# Substitutions in a minibinder against a DUF1801 domain-containing protein

A loop tyrosine, wedged between two helices of an 85-residue minibinder, marks this site on the target, a bacterial DUF1801 domain-containing protein. Nothing here is assayed: all structures and effects on binding are computed predictions.

Target: MRSEKSRAPEVDAYIAAFPPEVRARLSVVRDLIRSLVPEATEVISYGIPTFDLHGHLVHFAGYARHIGFYPTSSGIEHFRDRLTGYKSARGSVQFSHDEPLPVDLIREIVLFRKTENQDKSSQKQSHSAPQR

Starting binder: GEDALRRRVDDIAEEADQRGSSDGRILRIFFYRLKEGDFSEPAIRRAMEEAEAEMKRGGADEEDEDYLWMIMEILLELVADAEEQ

Folding the sequences together gives this model.
């Protein structure tokens, strides 16, 4: 019940499998999202850490040379002008281990996605409203 | 290596089947085309294009397509990372 809003053991295990430098960066991202969206459920989905709030909110992953951040296409498109310094694609952006994590940018993206999911949940409460 | 990667892909496909959403249906199309075990970048890209074509024939909207592309981006990075190991 309330334990799903605490740290998920499966995400703990995922992060623990990385070298210390990557582990620290993953923990920064994880803890930031948990602080911004304490009501979100933390799971492993598609093989990587995922936060759910009225559907998938964001995903993130550790890789050898970068953190992968996956805020969906709307999260990428809304912040496109702020992402030009990063390698990005349709639904993803990479944060190189050689650079500081852009904590303020990540915060803004997560808050945008939180509002987007909350608004969709409120607006689409009709009996036939689809979920993304 | 390759056995571990195959298990991760199978787990993701099973997760997609269990969701029972348009995401699950779309991911099933993608993963079933990859079940032959070829995880090379060209093969993954072909599977993505074929899944997208089938979604369009089935009437999937742009939001479903965008999410499929994001999941495929996740898979491509997972595969690339596993090959570096």
């Amino acid at each position: 019940m309330r334990s799903e809003k605490s740290r998920a053991p499966e995400v703990d295990a995922y992060i623990a499998a990385f070298p210390p430098e990557v582990r620290a960066r993953l923990s920064v991202v994880r803890d930031l999202i948990r602080s911004l969206v304490p009501e979100a459920t933390e799971v492993i989905s598609y093989g990587i850490p995922t936060f759910d709030l009225h559907g998938h909110l964001v995903h993130f992953a550790g890789y050898a040379r970068h953190i992968g951040f996956y805020p969906t296409s709307s999260g990428i498109e809304h912040f496109r002008d702020r992402l030009t310094g990063y390698k990005s694609a349709r639904g993803s952006v990479q944060f190189s281990h050689d650079e500081p994590l852009p904590v303020d940018l990540i915060r803004e993206i997560v808050l945008f996605r939180k509002t987007e999911n909350q608004d969709k949940s409120s607006q689409k409460q009709s009996h036939s409203a689809p979920q993304r | 290596g390759e056995d571990a990667l195959r298990r991760r892909v199978d787990d993701i496909a099973e997760e997609a089947d269990q969701r029972g959403s348009s995401d699950g249906r779309i991911l099933r199309i993608f993963f079933y085309r990859l079940k032959e075990g070829d995880f090379s970048e060209p093969a993954i890209r072909r599977a993505m294009e074929e899944a997208e074509a089938e979604m369009k024939r089935g009437g999937a909207d742009e939001e479903d397509e965008d999410y499929l592309w994001m999941i495929m981006e996740i898979l491509l990075e997972l595969v690339a990372d596993a090959e570096e190991q």

That tyrosine, target Tyr46, initially meets binder Ile12 and Glu15 on helix 1, and Tyr67 and Ile71 on helix 4. Helix 4 also runs past the target's Arg90–Ser92 loop, Tyr70 and Tyr63. Each variant is made from, and compared with, the best design so far, the incumbent.

(1) Applied to the starting binder, D66E and W69F are predicted to be roughly binding-neutral. On helix 4, Glu66 still hydrogen-bonds to target Ser73 but lacks the aspartate's salt bridge to target Arg90, against which Phe69 lies as tryptophan does. Neither substitution is kept.

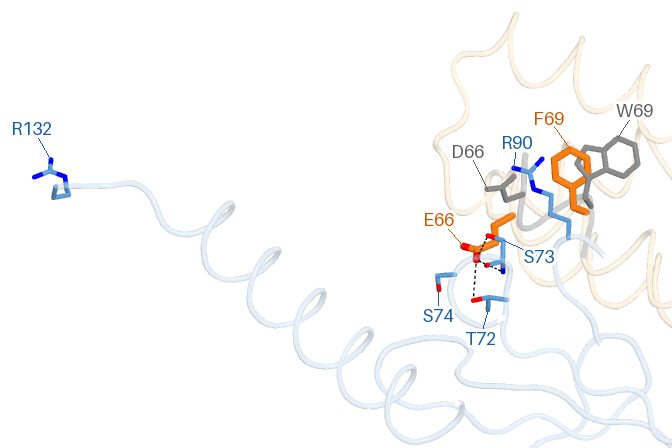
D66E and W69F (old side chains gray, new orange) with target Thr72, Ser73, Ser74 and Arg90 (blue). Here and below, any dashes link polar atoms that lie close in one sampled model; the text goes by what most predictions agree on, which may be fewer bonds.

(2) The M70T, E77D variant is judged better in predicted binding. On helix 4, Met70 rests against target His59, Tyr70 and Thr72, whereas threonine only grazes the surface. The shorter Asp77 loses a hydrogen bond to target His66 but keeps those to Tyr70 and Gln94. These reduced contacts do not explain the gain, and neither substitution is isolated. This variant becomes the incumbent.

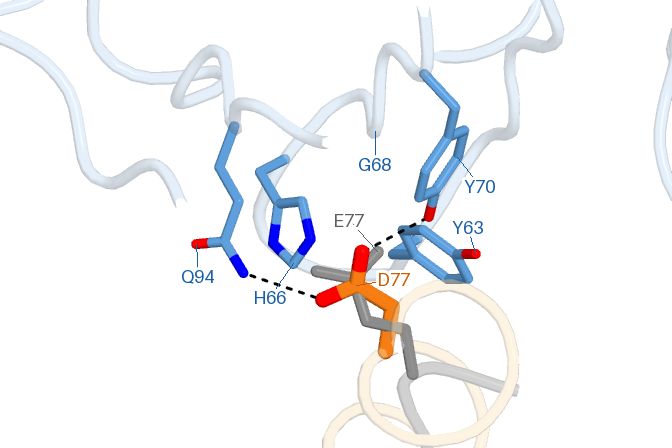
E77D with target Tyr63, His66, Tyr70 and Gln94.

(3) With E15L and D77V, the binder is expected to bind far less tightly. Leu15 gives up hydrogen bonds to target Ser45 and the Tyr46 backbone. Val77 still touches target Tyr63 but cannot hydrogen-bond to Tyr70 or Gln94. Removing polar anchors from both helices may be the cause, and the incumbent stays.

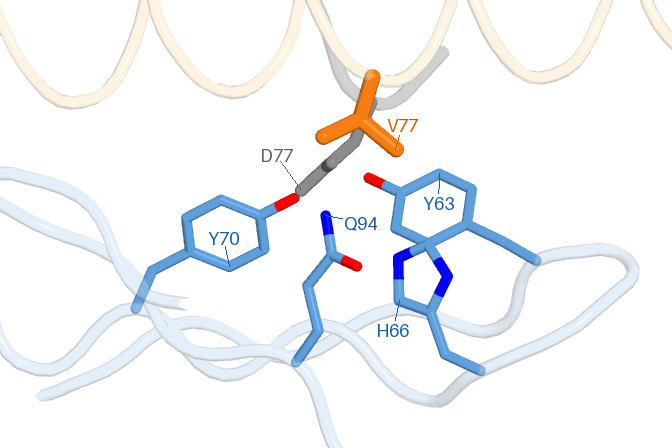
D77V with target Tyr63, His66, Tyr70 and Gln94.

(4) Applied to the incumbent, E52Y and Y67K are predicted to favor binding. Position 52, on helix 3, has no lasting target contact before or after. Lys67 only brushes target Tyr46 and His56, which the old ring lies against, while Asp23 on binder helix 2 now touches and hydrogen-bonds to Tyr46. Removing the ring may make room for Asp23, though E52Y could contribute indirectly. Both substitutions are carried forward.

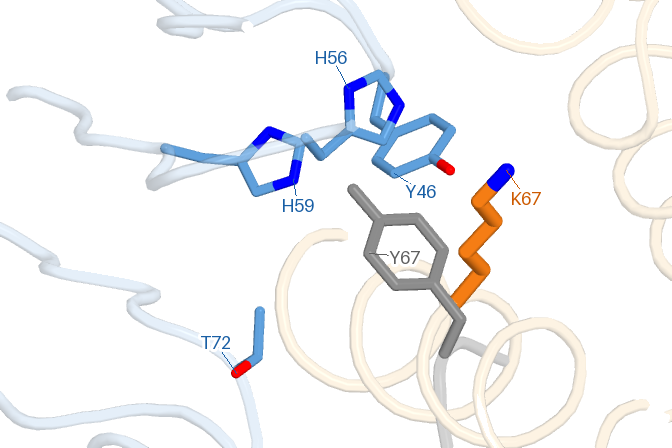
Y67K with target Tyr46, His56, His59 and Thr72.

(5) The E15D, D23S variant is computed to bind far worse. Asp15 reaches the backbone of target Tyr46 but no longer that of Gly47. Ser23 loses the aspartate's hydrogen bonds to target Tyr46 and His56, and binder Leu27 also leaves Tyr46. The hold on this loop appears loosened, and the pair is dropped.

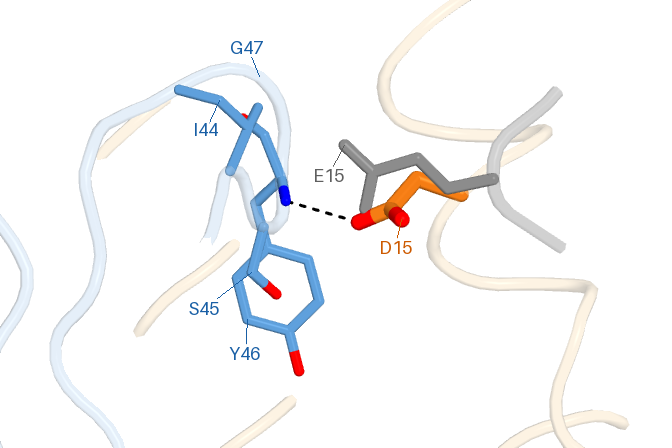
E15D with target Ile44, Ser45, Tyr46 and Gly47.

(6) With E15F and T70F, much weaker binding is expected. Phe15 stays against target Ser45 and Tyr46 but forms no backbone hydrogen bonds. Binder Phe70 adds contacts with target Ile48, His59 and Tyr70, yet binder Arg8 and Asp23 lose hydrogen bonds to target Gly47 and His56, respectively. The added bulk may displace these polar groups. The incumbent stands.

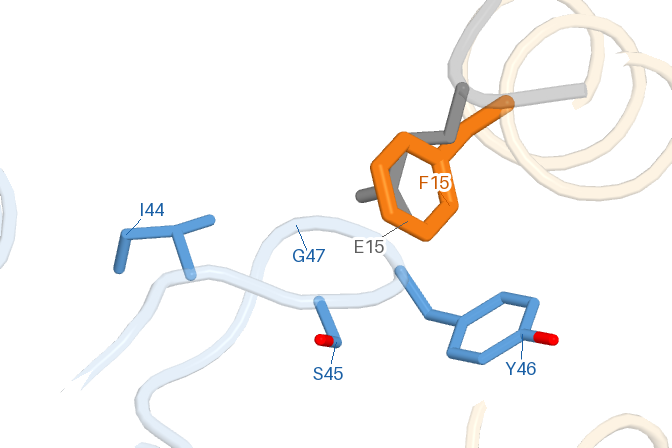
E15F with target Ile44, Ser45, Tyr46 and Gly47.

(7) Applied to the incumbent, R19L and Q85N are modelled as about binding-neutral. Both lie in binder loops at the edge of the interface. Leu19 loses the arginine's faint contact with target Ile44 and Ser45, and Asn85 skims target Ala64 as glutamine does. Neither is retained.

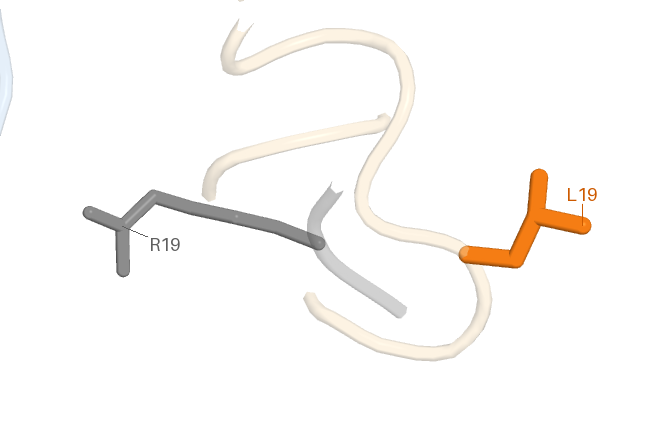
R19L, with the old binder overlaid on the new pose and no target residue near enough to draw.

(8) The R19H, I71Y variant is judged far worse in predicted binding. His19 makes no lasting contact. Tyr71 still meets target Tyr46, but binder Glu15 no longer rests against that residue and binder Asp23 loses its hydrogen bond to it, suggesting that the larger ring crowds the site. The variant is set aside.

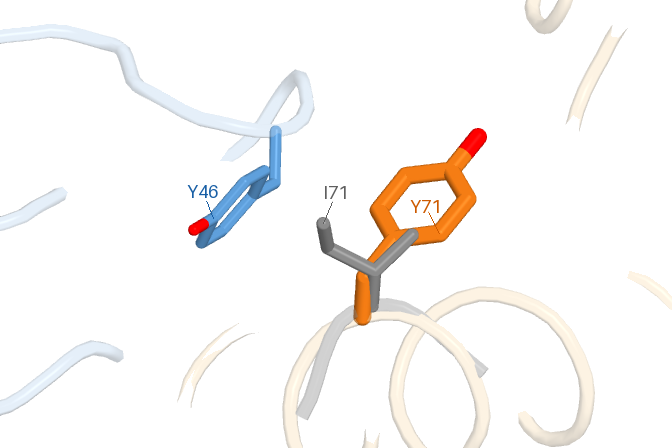
I71Y with target Tyr46.

(9) With R19E and D23S, the binder is expected to bind less tightly. Glu19 only grazes target Tyr46, while Ser23 again abandons target Tyr46 and His56, and binder Leu27 loses its contact too. Serine, short and uncharged, seems unable to bridge the two rings as a carboxylate can. The incumbent remains.

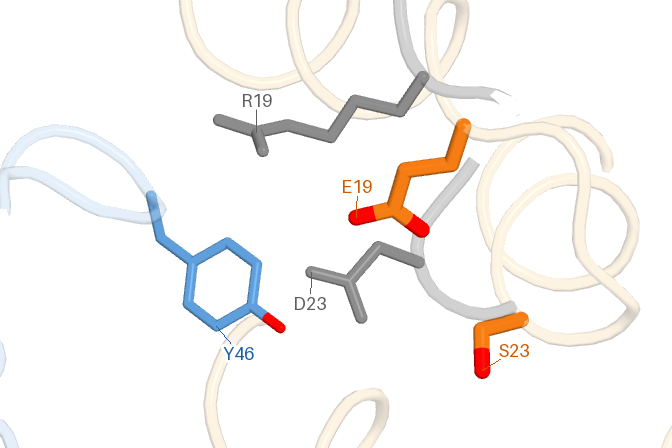
D23S and R19E with target Tyr46, the old binder overlaid on the new pose.

(10) Applied to the incumbent, R19L and I71Q are predicted to disfavor binding strongly. Gln71 still touches target Tyr46, but binder Glu15 loses most of its contacts with that loop. Because R19L is tolerated in variant 7, the likelier cause is the polar amide replacing a hydrophobic support for the ring. Both are discarded.

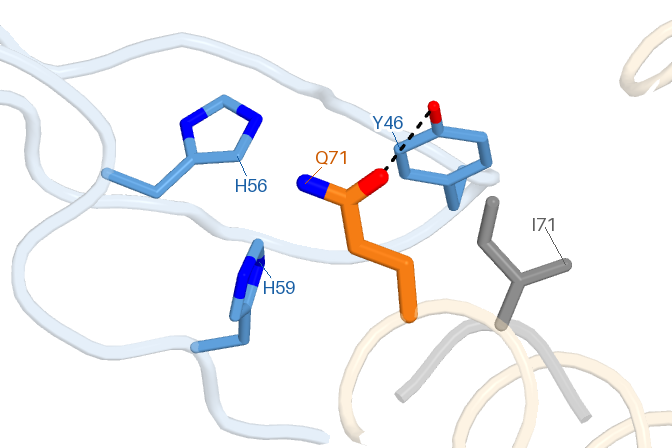
I71Q with target Tyr46, His56 and His59.

(11) The D23V, D77Y variant is computed to bind far worse. Val23 loses the hydrogen bonds to target Tyr46 and His56. Tyr77 spreads over target Tyr63, Tyr70, Ser92 and Gln94, hydrogen-bonding to Ser92 instead of Tyr70. The broader contact apparently cannot replace the two carboxylates, and the incumbent holds.

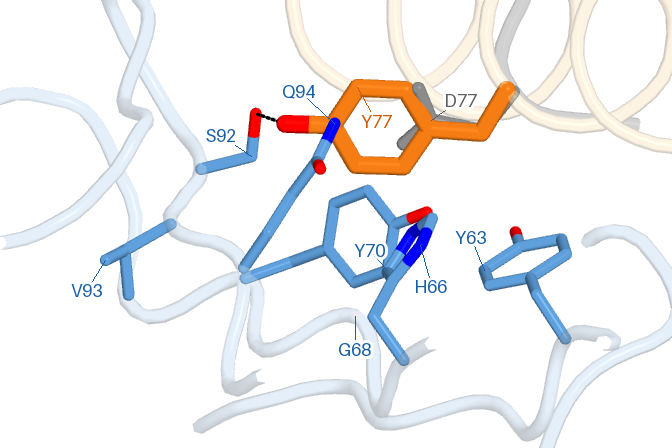
D77Y with target Tyr63, Tyr70, Ser92 and Gln94.

(12) With R8T and E15R, weaker binding is expected. On helix 1, Thr8 loses the arginine's hydrogen bond to the target Gly47 backbone. Arg15 trades the glutamate's backbone hydrogen bonds for a salt bridge with target Glu10 and contact with Ile44, seemingly too little compensation. Neither is kept.

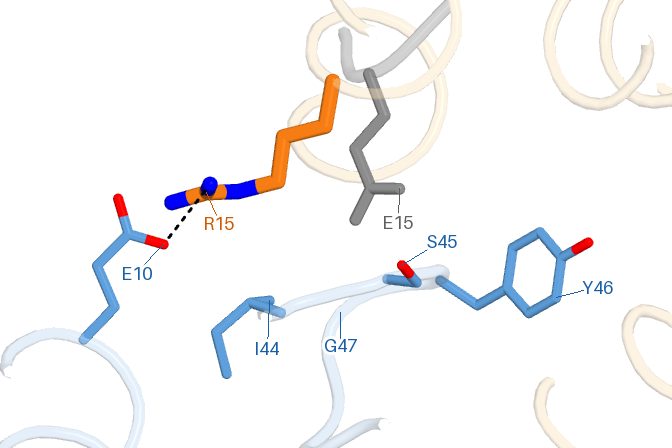
E15R with target Glu10 and Ile44 through Gly47.

(13) Applied to the incumbent, R19E and I71V strongly disfavor predicted binding. Glu19 skims target Tyr46 and Val71 still rests against it, but binder Asp23 no longer does, and loses its hydrogen bond to target His56. Even one missing carbon may alter how the tyrosine sits, although R19E may share responsibility. The incumbent stays.

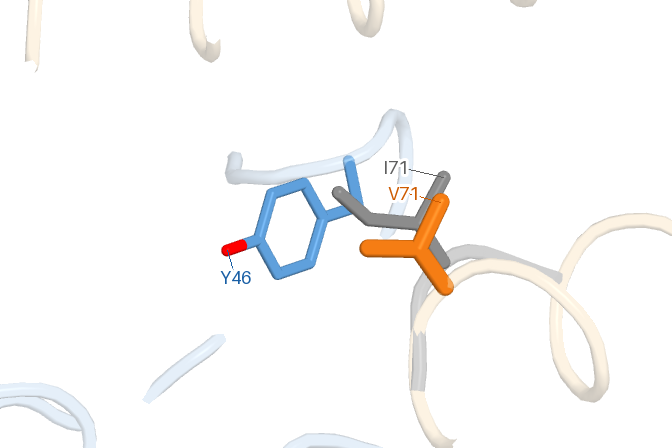
I71V with target Tyr46.

(14) The I12M, W69L variant is judged about equivalent in modelled binding. Met12 keeps contact with target Tyr46 but not Gly47, and Leu69 replaces tryptophan against target Arg90. Both positions appear to accept another hydrophobic side chain, but the incumbent is unchanged.

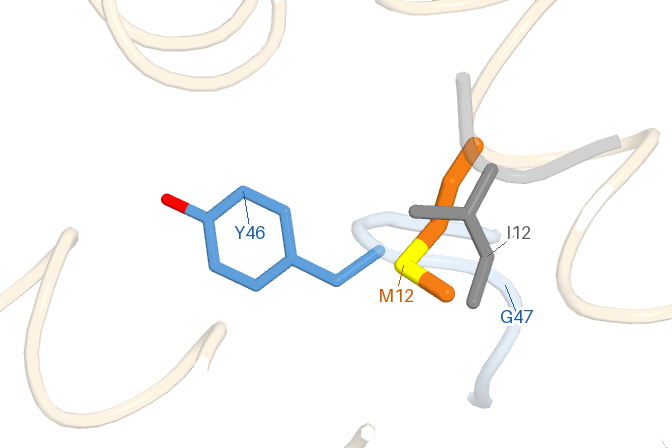
I12M with target Tyr46 and Gly47.

(15) With E15P and E73D, the binder is expected to bind about as tightly. On helix 4, Asp73 keeps hydrogen bonds to target Gly91 and Ser92, losing the one to the Arg90 backbone. Pro15 loses every contact the glutamate makes, and proline usually strains a helix. The contacts do not explain this tolerance, which cautions against blaming earlier losses on position 15 alone. Neither substitution is adopted.

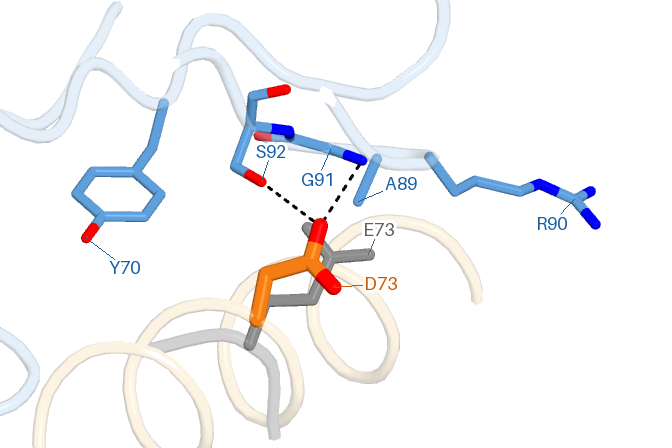
E73D with target Tyr70 and Ala89 through Ser92.

(16) Applied to the incumbent, R19E and W69I are predicted to disfavor binding. Ile69 preserves contact with target Arg90. Glu19 now hydrogen-bonds to target Tyr46 and His56, while binder Asp23 loses its hold on Tyr46, so the two carboxylates may compete for one site. The pair is dropped.

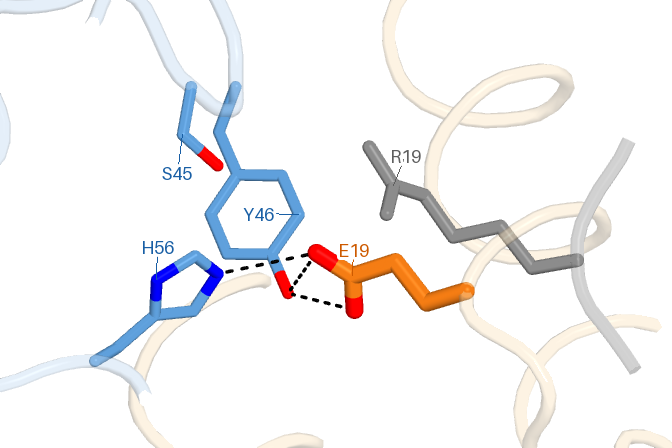
R19E with target Ser45, Tyr46 and His56, the old binder overlaid on the new pose.

The best design overall is variant 4, carrying E52Y, Y67K, M70T and E77D. It is predicted to bind far better than the starting binder, and its interface is modelled with confidence.

Final binder: GEDALRRRVDDIAEEADQRGSSDGRILRIFFYRLKEGDFSEPAIRRAMEEAYAEMKRGGADEEDEDKLWTIMEILLDLVADAEEQ

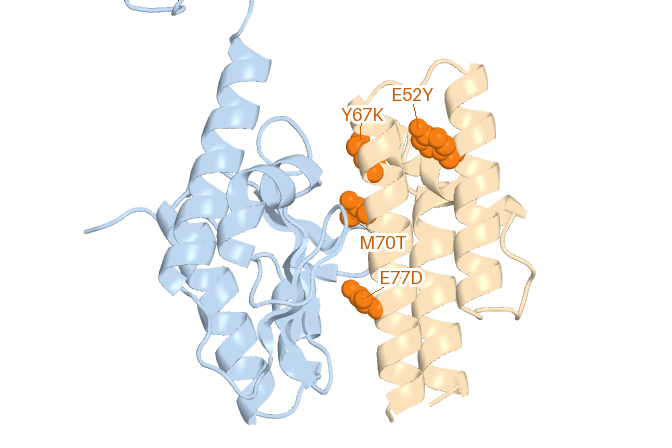
The final complex, with the target pale blue, the binder pale orange and the substituted side chains as orange spheres.

The predictions favor a binder that surrounds target Tyr46 with hydrophobic side chains at positions 12, 27, 71 and 74, particularly isoleucine at 71, while Asp23 hydrogen-bonds to target Tyr46 and His56. Binder Arg8 and Glu15 engage the neighboring backbone, although Glu15 is not indispensable. Along helix 4, the favored pattern is lysine at 67, threonine at 70, a carboxylate at 73 for target Gly91 and Ser92, and aspartate at 77 for target Tyr70, with Leu78 and Asp81 against target Tyr63. Position 69 appears to accept several hydrophobic residues against target Arg90.

Because substitutions come in pairs, individual preferences remain inferences. The predictions argue against replacing binder Asp23 or Ile71, introducing glutamate at 19, or gaining bulk at 70 or 77 at the expense of existing hydrogen bonds.